Designing an antibody Fv against a DUF5615 protein

This site on a DUF5615 domain-containing protein from Halobacteriales mixes nonpolar side chains with charged groups and exposed backbone. A binder must cover the greasy parts without leaving polar atoms stripped of water and short of partners.

Target sequence: MKLLCDEHVPPAVANALRGEGIDAASLSEELGSGTKDTDLLDYAAKREYIILTNDTDFVGETGHAGILYYDDQQVSPRELAGAIRNVDDRLPDEELVDRTLFVPDGWV

Starting Fv, heavy and light chains: VH: EVQLQQSGPELVKPGASVKISCKASGYTLTSSLLHWVKQSHGKSLEWVGYTVLGIDKTGYNQKFKSKATLTLDNSSRTAYMELRSLTSEDSAVYYCVRIPQGALSEESGYWGQGTTLTVSS VL: DIKMTQSPSSMYASLGERVTITCKASQGIYSFLSWFQQKPGKSPKTLIYRASNLADGVPSRFSGSGSGQDYSLTISSLEYEDMGIYYCLQAAKLPLTFGAGTKLELK

Co-folded model of the target and the binder:
């Protein structure tokens, strides 16, 4: 799983993901801040990045390699990383294409 | 502990619209999917679409995208399905249902009691 | 769309008989499969979730098995209250899709 964390994802989450062995990149490291949502979707799709986001605007979008959506009120970095580890262990990346999965609920 | 209570039966004329409600009671999780399912008389079930409880987002089966509009009133925890330009093909029982999406969920699915729609001239 | 092929479409069985109903998915569904029962004029009742987990309040004579594309519902010893229509449902990929149903009737 190659994961792209959008600009609102805390660095602690990206670090926890890397601690779980997940290839996690942050948007600010890849493209810089201020990237438009449409540019993010295009960039991620071309590189087969699955997008990790708390932005409801991504929910239900198509034309991407996968979206993992989390609600800010329910997330700890360790719990979220563990849930995403469980997604990666149980689903091949191709099953995430054009799909939004809600994490961590039902994955921990 | 989650209960799904649907609005009562509807008898309507062709060409009209109808709005069916589904109230979720118990504690509410954000990012919970509430699905809508059509069961035609003597036929298998068909998925209409979903509403995400807690946020105003929906997804549709392409077959129903021109027929159905899914909305949510967050304050009352009530999801709505509006069916438009009704024909006899729309006569069915409609269910709201909560289906867990996580591979580790210990939750089974919960079905509303159903709403019977009869389209009659 | 994932096609769910459910077999048989109907069957007759005697009390105490072992009954098996199958669903085949057109692709792997990673055990995201539920079985539910519907009696005439009633809403569906979930029996099995995630292929093999028994829902609360469902008798232990019901069991589910399978993986990949192939799944089964088994009733170990048929009882009167088990008459009705049984459906499978996959939740691995949208649109959600259903088997055509199996009508179970007393012989």
């Amino acid at each position: 799983m190659k994961l792209l964390c959008d600009e609102h994802v805390p660095p602690a989450v990206a670090n926890a993901l890397r601690g779980e062995g997940i290839d996690a990149a942050s948007l600010s490291e890849e493209l810089g801040s201020g990237t438009k949502d449409t540019d993010l979707l295009d960039y991620a799709a071309k590189r087969e990045y699955i997008i990790l986001t708390n932005d409801t605007d991504f929910v239900g979008e198509t034309g991407h390699a996968g979206i993992l959506y989390y609600d800010d009120q329910q997330v700890s970095p360790r719990e979220l990383a563990g849930a995403i580890r469980n997604v990666d262990d149980r689903l091949p990346d191709e099953e995430l294409v054009d799909r939004t999965l809600f994490v961590p609920d039902g994955w921990v | 502990e989650v209960q799904l209570q649907q609005s009562g039966p509807e008898l309507v004329k062709p060409g009209a619209s109808v709005k069916i409600s589904c109230k979720a009671s118990g504690y509410t999780l954000t990012s919970s999917l509430l699905h809508w399912v059509k069961q035609s008389h003597g036929k298998s079930l068909e998925w209409v679409g979903y509403t995400v409880l807690g946020i105003d987002k929906t997804g549709y089966n392409q077959k129903f995208k021109s027929k159905a509009t899914l909305t949510l009133d967050n304050s009352s925890r009530t999801a709505y399905m509006e069916l438009r330009s009704l024909t006899s093909e729309d006569s069915a029982v409609y269910y709201c249902v909560r289906i867990p999406q996580g591979a580790l969920s210990e939750e089974s699915g919960y079905w509303g009691q159903g709403t019977t729609l009869t389209v009659s001239s | 769309d994932i096609k769910m092929t459910q077999s048989p479409s109907s069957m007759y069985a005697s009390l105490g008989e072992r009954v098996t109903i199958t669903c085949k998915a057109s692709q792997g569904i990673y055990s995201f499969l539920s079985w539910f029962q519907q009696k005439p004029g009633k809403s569906p009742k979930t029996l099995i979730y995630r292929a093999s987990n028994l829902a609360d309040g469902v008798p232990s004579r019901f069991s589910g098995s399978g993986s990949g594309q192939d799944y089964s519902l088994t009733i170990s010893s048929l009882e009167y209250e088990d008459m009705g229509i049984y459906y499978c449902l996959q939740a691995a990929k949208l649109p959600l899709t259903f088997g055509a149903g199996t009508k179970l009737e007393l012989k």

The structures and binding effects here, however plausible, are computed rather than measured. Numbering runs sequentially along each chain. Antibody residues are marked heavy-chain or light-chain, and unmarked residues belong to the target. Each mutant is compared with the parent sequence, the best design so far.

Mutant 1. With heavy-chain T30->N + S31->Y + I55->Q, the Fv is predicted to bind far more loosely. In the parent sequence, these positions respectively hydrogen-bond to D71, touch F102, and cover T56 and V59. The mutant has no reliable pose, so crowding by tyrosine and loss of isoleucine's nonpolar surface are only possible causes.

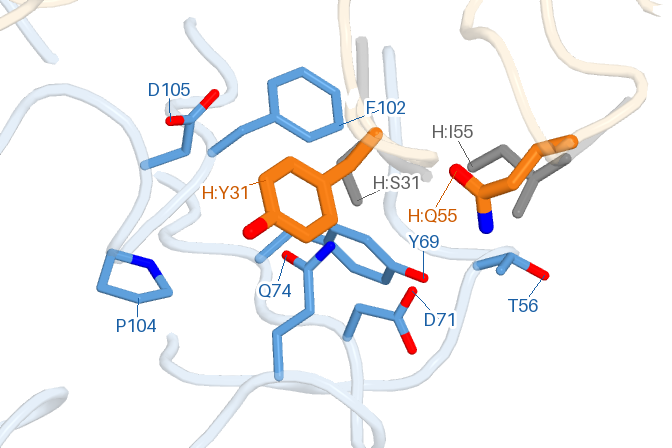
Heavy-chain S31->Y + I55->Q overlaid on the parent pose near T56, Y69 and F102, with old side chains gray, new ones orange and target residues blue. In every panel, a dashed line is a polar contact in that particular model; only those that persist from model to model count as bonds in the text.

Mutant 2. The binder is changed by heavy-chain L104->R + S105->V, and severe impairment of binding is predicted. The leucine lies against N86, R90, W107 and V108, and both positions make backbone hydrogen bonds with G106. The mutant cannot be placed with confidence; arginine beside R90 may bring repulsion.

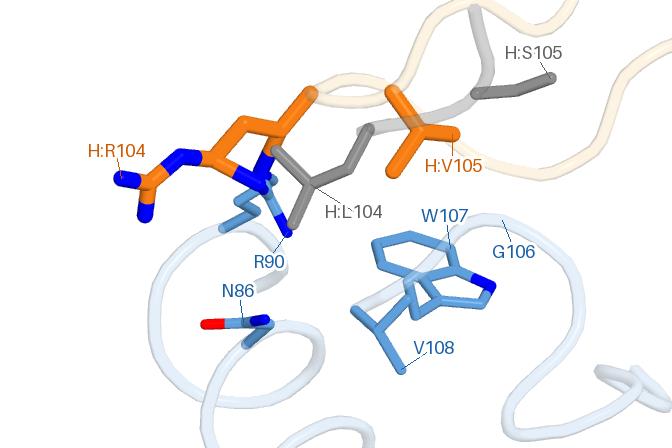
Heavy-chain L104->R + S105->V near N86, R90, G106 and W107.

Mutant 3. Against the parent sequence, heavy-chain S31->A + light-chain A92->P raises predicted affinity. Alanine meets Y69, whereas serine met F102. Proline gives up a backbone hydrogen bond to R99 and only grazes it, while heavy-chain Q101 gains contact with L101. Better nonpolar fit or a stiffer loop may compensate for the lost bond. Both changes are carried forward.

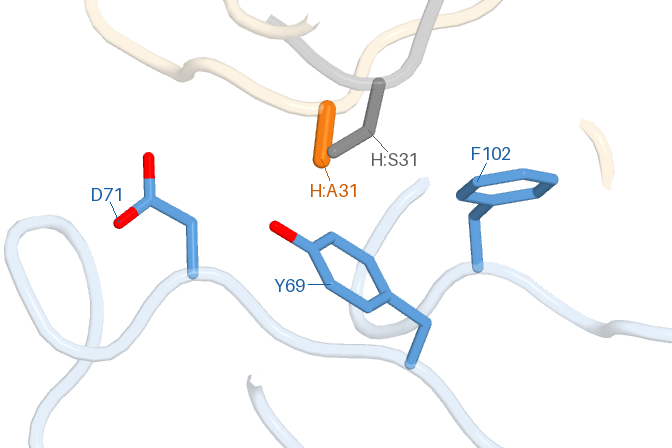
Heavy-chain S31->A beside Y69, D71 and F102.

Mutant 4. The computed outcome of heavy-chain L33->F + S105->F + light-chain F32->Y is positive for binding. Heavy-chain F33 adds T100 to the existing F102 contact. Heavy-chain F105 covers G106, W107 and V108 and bonds to the G106 backbone, where serine had only slight contact. Light-chain Y32 keeps L91 but leaves R90 and W107. The rings plausibly bury more surface, but the pose also shifts, so credit cannot be divided. All three changes are kept.

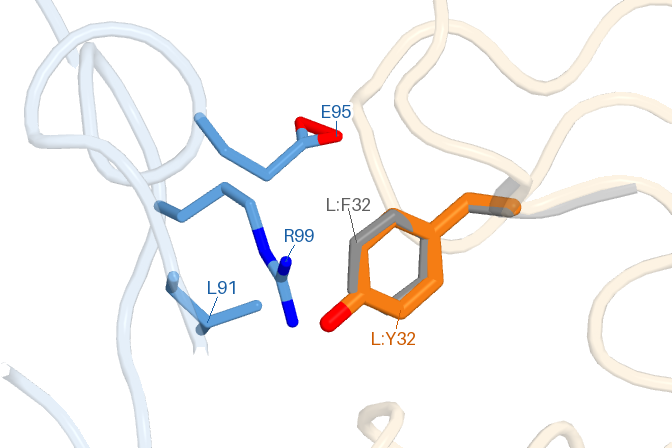
Light-chain F32->Y near L91, E95 and R99, with the old binder overlaid on the new pose.

Mutant 5. For heavy-chain F33->M + light-chain P92->T, we'd expect much weaker binding. The change of both residues removes a flat ring from T100 and F102 and a rigid proline from beside R99. Added flexibility could be costly, but no dependable pose emerges to show it.

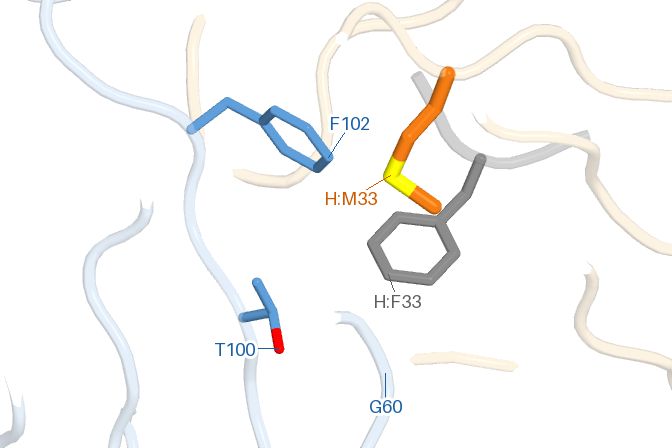
Heavy-chain F33->M near G60, T100 and F102.

Mutant 6. With heavy-chain Y50->L + light-chain Y32->M, modelled binding is far looser. Heavy-chain Y50 had hydrogen-bonded to the G60 backbone, and light-chain Y32 had rested on L91. Neither replacement offers a ring or hydroxyl, and the mutant's position is unresolved.

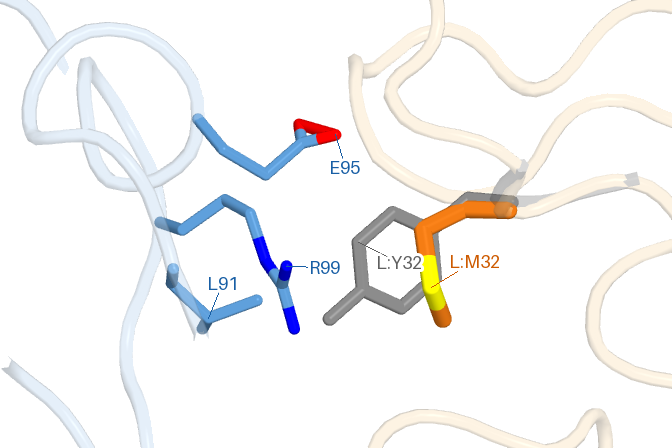
Light-chain Y32->M overlaid on the parent pose near L91, E95 and R99.

Mutant 7. The Fv takes heavy-chain T30->A + light-chain Y30->S, and predicted binding is impaired. Alanine cannot make threonine's side-chain hydrogen bond, which in the parent sequence now goes to D105. Serine loses tyrosine's contacts with P92 and E95, probably for lack of reach. Heavy-chain L104 also loses its bond to G106.

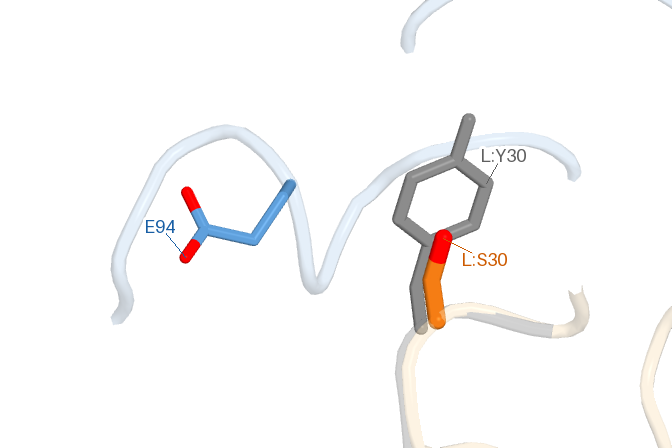
Light-chain Y30->S near E94, with the old binder overlaid on the new pose.

Mutant 8. Relative to the parent sequence, heavy-chain S32->T + Y50->L sharply lowers predicted affinity. The serine only brushed F102, while the tyrosine bonded to G60. Again no trustworthy pose appears. Sharing heavy-chain Y50->L with mutant 6 makes that change suspect, though it is not tested alone.

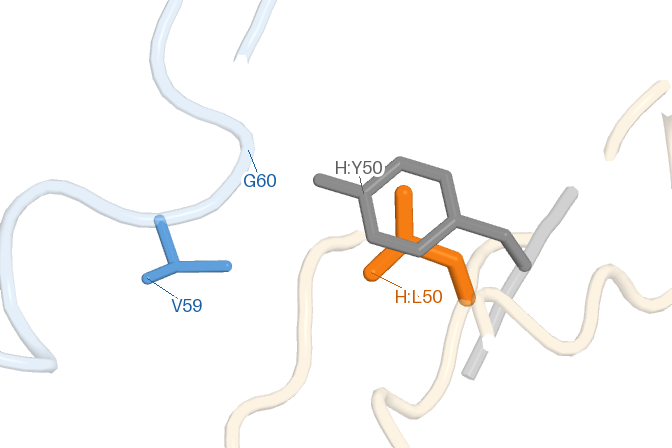
Heavy-chain Y50->L near V59 and G60.

Mutant 9. Heavy-chain T30->N + A103->E computes as negative for binding. Glutamate forms a salt bridge with R90 but abandons alanine's contacts with G106 and W107. Asparagine loses the D105 hydrogen bond, and heavy-chain Q101 and L104 lose backbone bonds. The new charge pair apparently cannot repay these losses.

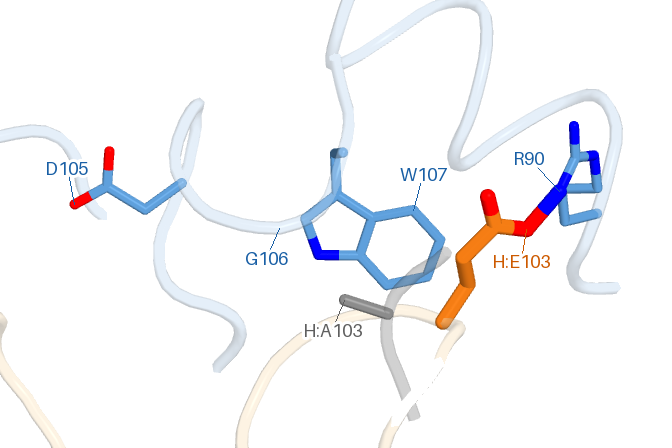
Heavy-chain A103->E near R90, G106 and W107.

Mutant 10. For heavy-chain K57->V + G102->W + light-chain Y32->R, expected binding is weaker. Valine touches T56 and V59 but forfeits lysine's E61 salt bridge and bonds to the D57 and V59 backbone. Tryptophan reaches L91, E95 and R99, without glycine's backbone bond to R90. Arginine leaves L91 and bonds to the E95 and V97 backbone, but sits near the like-charged R99. The new contacts seem a poor exchange.

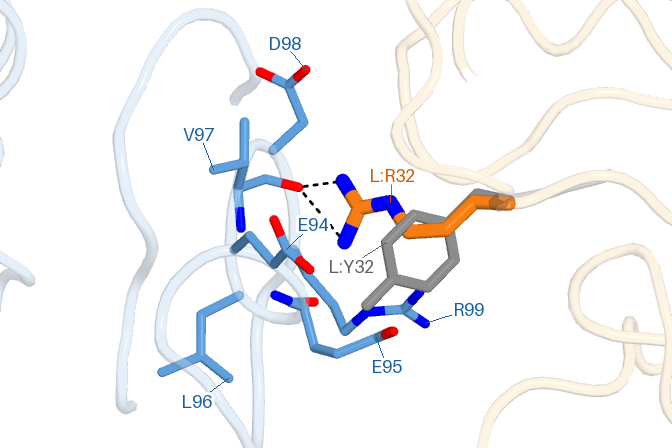
Light-chain Y32->R near E95, V97 and R99, with the old binder overlaid on the new pose.

Mutant 11. With heavy-chain F33->L + light-chain P92->R, the Fv is predicted to hold the target far more loosely, and its placement is uncertain. Leucine removes the ring against T100 and F102, but was tolerated in the starting design. That casts suspicion on arginine, which brings positive charge to where proline met R99.

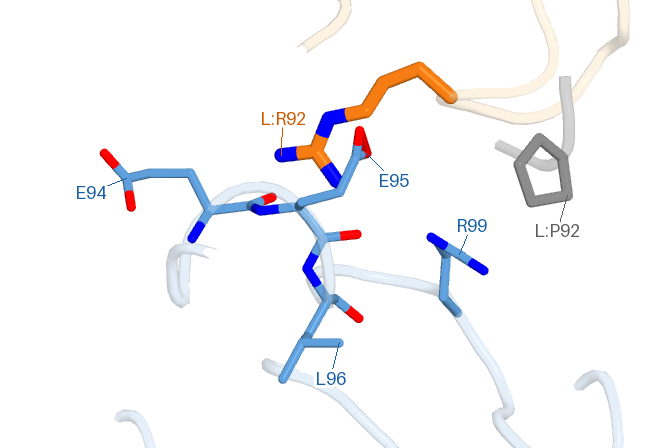
Light-chain P92->R overlaid on the parent pose near E95 and R99.

Mutant 12. The changes are heavy-chain I55->V + light-chain L94->Q, and enhanced binding is predicted. Valine retains T56 and Y69 while releasing V59 and F102. Where leucine had no stable contact, glutamine hydrogen-bonds to the G60 backbone and rests on T62. Light-chain K93 also gains contact with D98. The amide is a plausible source of the gain, though not isolated. Both changes join the parent sequence.

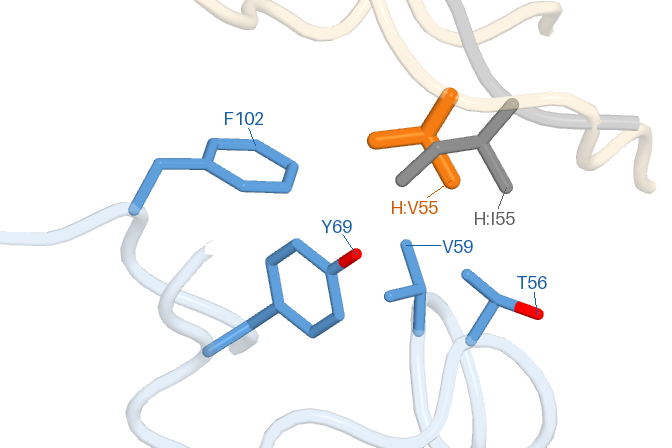
Heavy-chain I55->V near T56, V59, Y69 and F102.

Mutant 13. From this baseline, heavy-chain P100->D + F105->W greatly lowers computed affinity. Aspartate, like proline, hardly meets R99. Tryptophan still touches G106 but loses the backbone bond and V108, suggesting a poorer fit. Heavy-chain K57 and G102 also lose bonds, to D57 and R90.

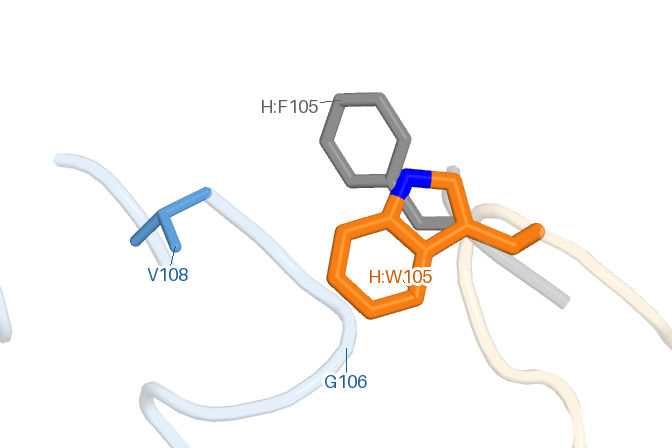
Heavy-chain F105->W near G106 and V108.

Mutant 14. The computed result of heavy-chain Y50->R + F105->Y is strongly negative for binding. The first position now only skims V59 and G60, while the second adds a hydroxyl to the ring covering G106 and V108. Either polar group might be hard to accommodate, but without a credible pose the cause remains open.

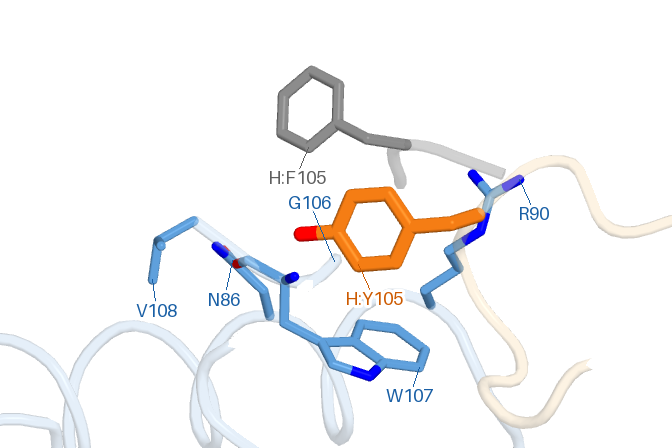
Heavy-chain F105->Y overlaid on the parent pose near G106, W107 and V108.

Mutant 15. For heavy-chain L104->F + light-chain P92->I, we'd expect binding far below the parent sequence's. A ring may not fit leucine's place among N86, R90 and W107. Proline only grazed V97, D98 and R99, so any contribution may lie in loop shape. No convincing pose is available to separate these ideas.

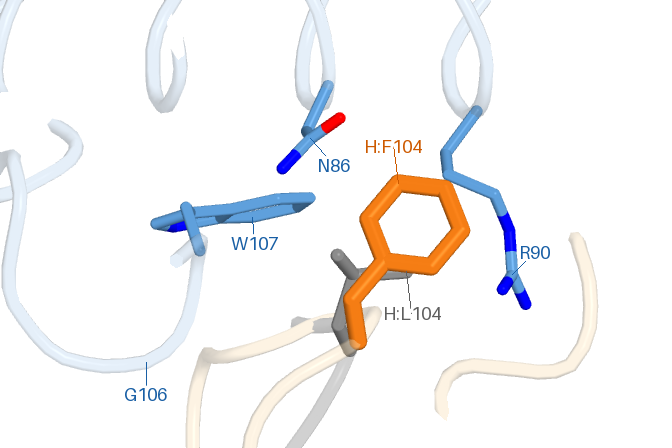
Heavy-chain L104->F near N86, R90 and W107.

Mutant 16. With heavy-chain P100->V + F105->L, predicted binding is much looser. Neither new residue holds a lasting contact, so phenylalanine's hold on G106 and V108 disappears, along with backbone bonds from heavy-chain Q101 and G102. As in mutant 13, replacing proline may also disturb the loop.

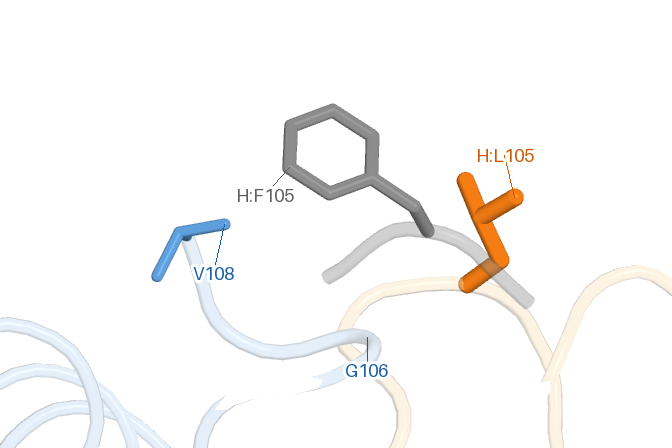
Heavy-chain P100->V's companion change, heavy-chain F105->L, near G106 and V108.

The best design overall is mutant 12, predicted to bind far better than the start, with a confidently modelled interface. It carries heavy-chain S31->A + L33->F + I55->V + S105->F and light-chain F32->Y + A92->P + L94->Q.

Final sequence: VH: EVQLQQSGPELVKPGASVKISCKASGYTLTASFLHWVKQSHGKSLEWVGYTVLGVDKTGYNQKFKSKATLTLDNSSRTAYMELRSLTSEDSAVYYCVRIPQGALFEESGYWGQGTTLTVSS VL: DIKMTQSPSSMYASLGERVTITCKASQGIYSYLSWFQQKPGKSPKTLIYRASNLADGVPSRFSGSGSGQDYSLTISSLEYEDMGIYYCLQAPKQPLTFGAGTKLELK

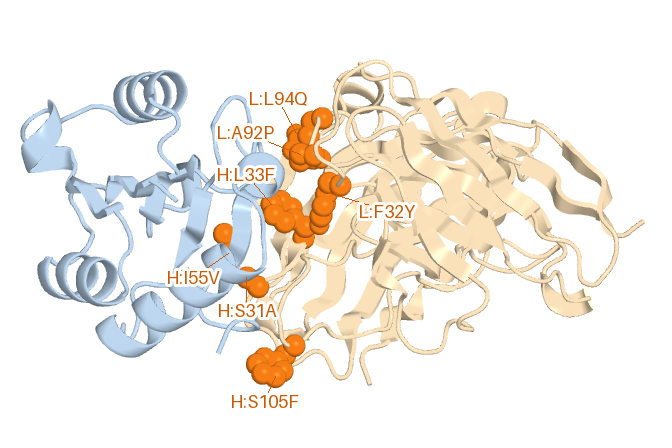
The final complex, with the target pale blue, the binder pale orange and side chains that differ from the start as orange spheres.

The predictions favor nonpolar cover combined with backbone hydrogen bonds, although changes always came in groups, so individual preferences are inferences. Around F102 and Y69, they favor phenylalanine at heavy-chain 33 and compact nonpolar residues at heavy-chain 31, 52 and 55. Along G106 to V108, they favor heavy-chain A103, L104 and F105, with the neighboring Q101 and G102 bonding through their backbones to R99 and R90.

The favored polar partners are heavy-chain T30 for D105, heavy-chain K57 for E61 and the nearby backbone, and light-chain Q94 for the G60 backbone. The models also support keeping tyrosine at heavy-chain 50 and light-chain 30 and 32, and proline at heavy-chain 100 and light-chain 92. They argue against adding arginine near R90 or R99, resizing heavy-chain L104 or F105, and gaining a salt bridge or extra bulk at the expense of existing backbone bonds.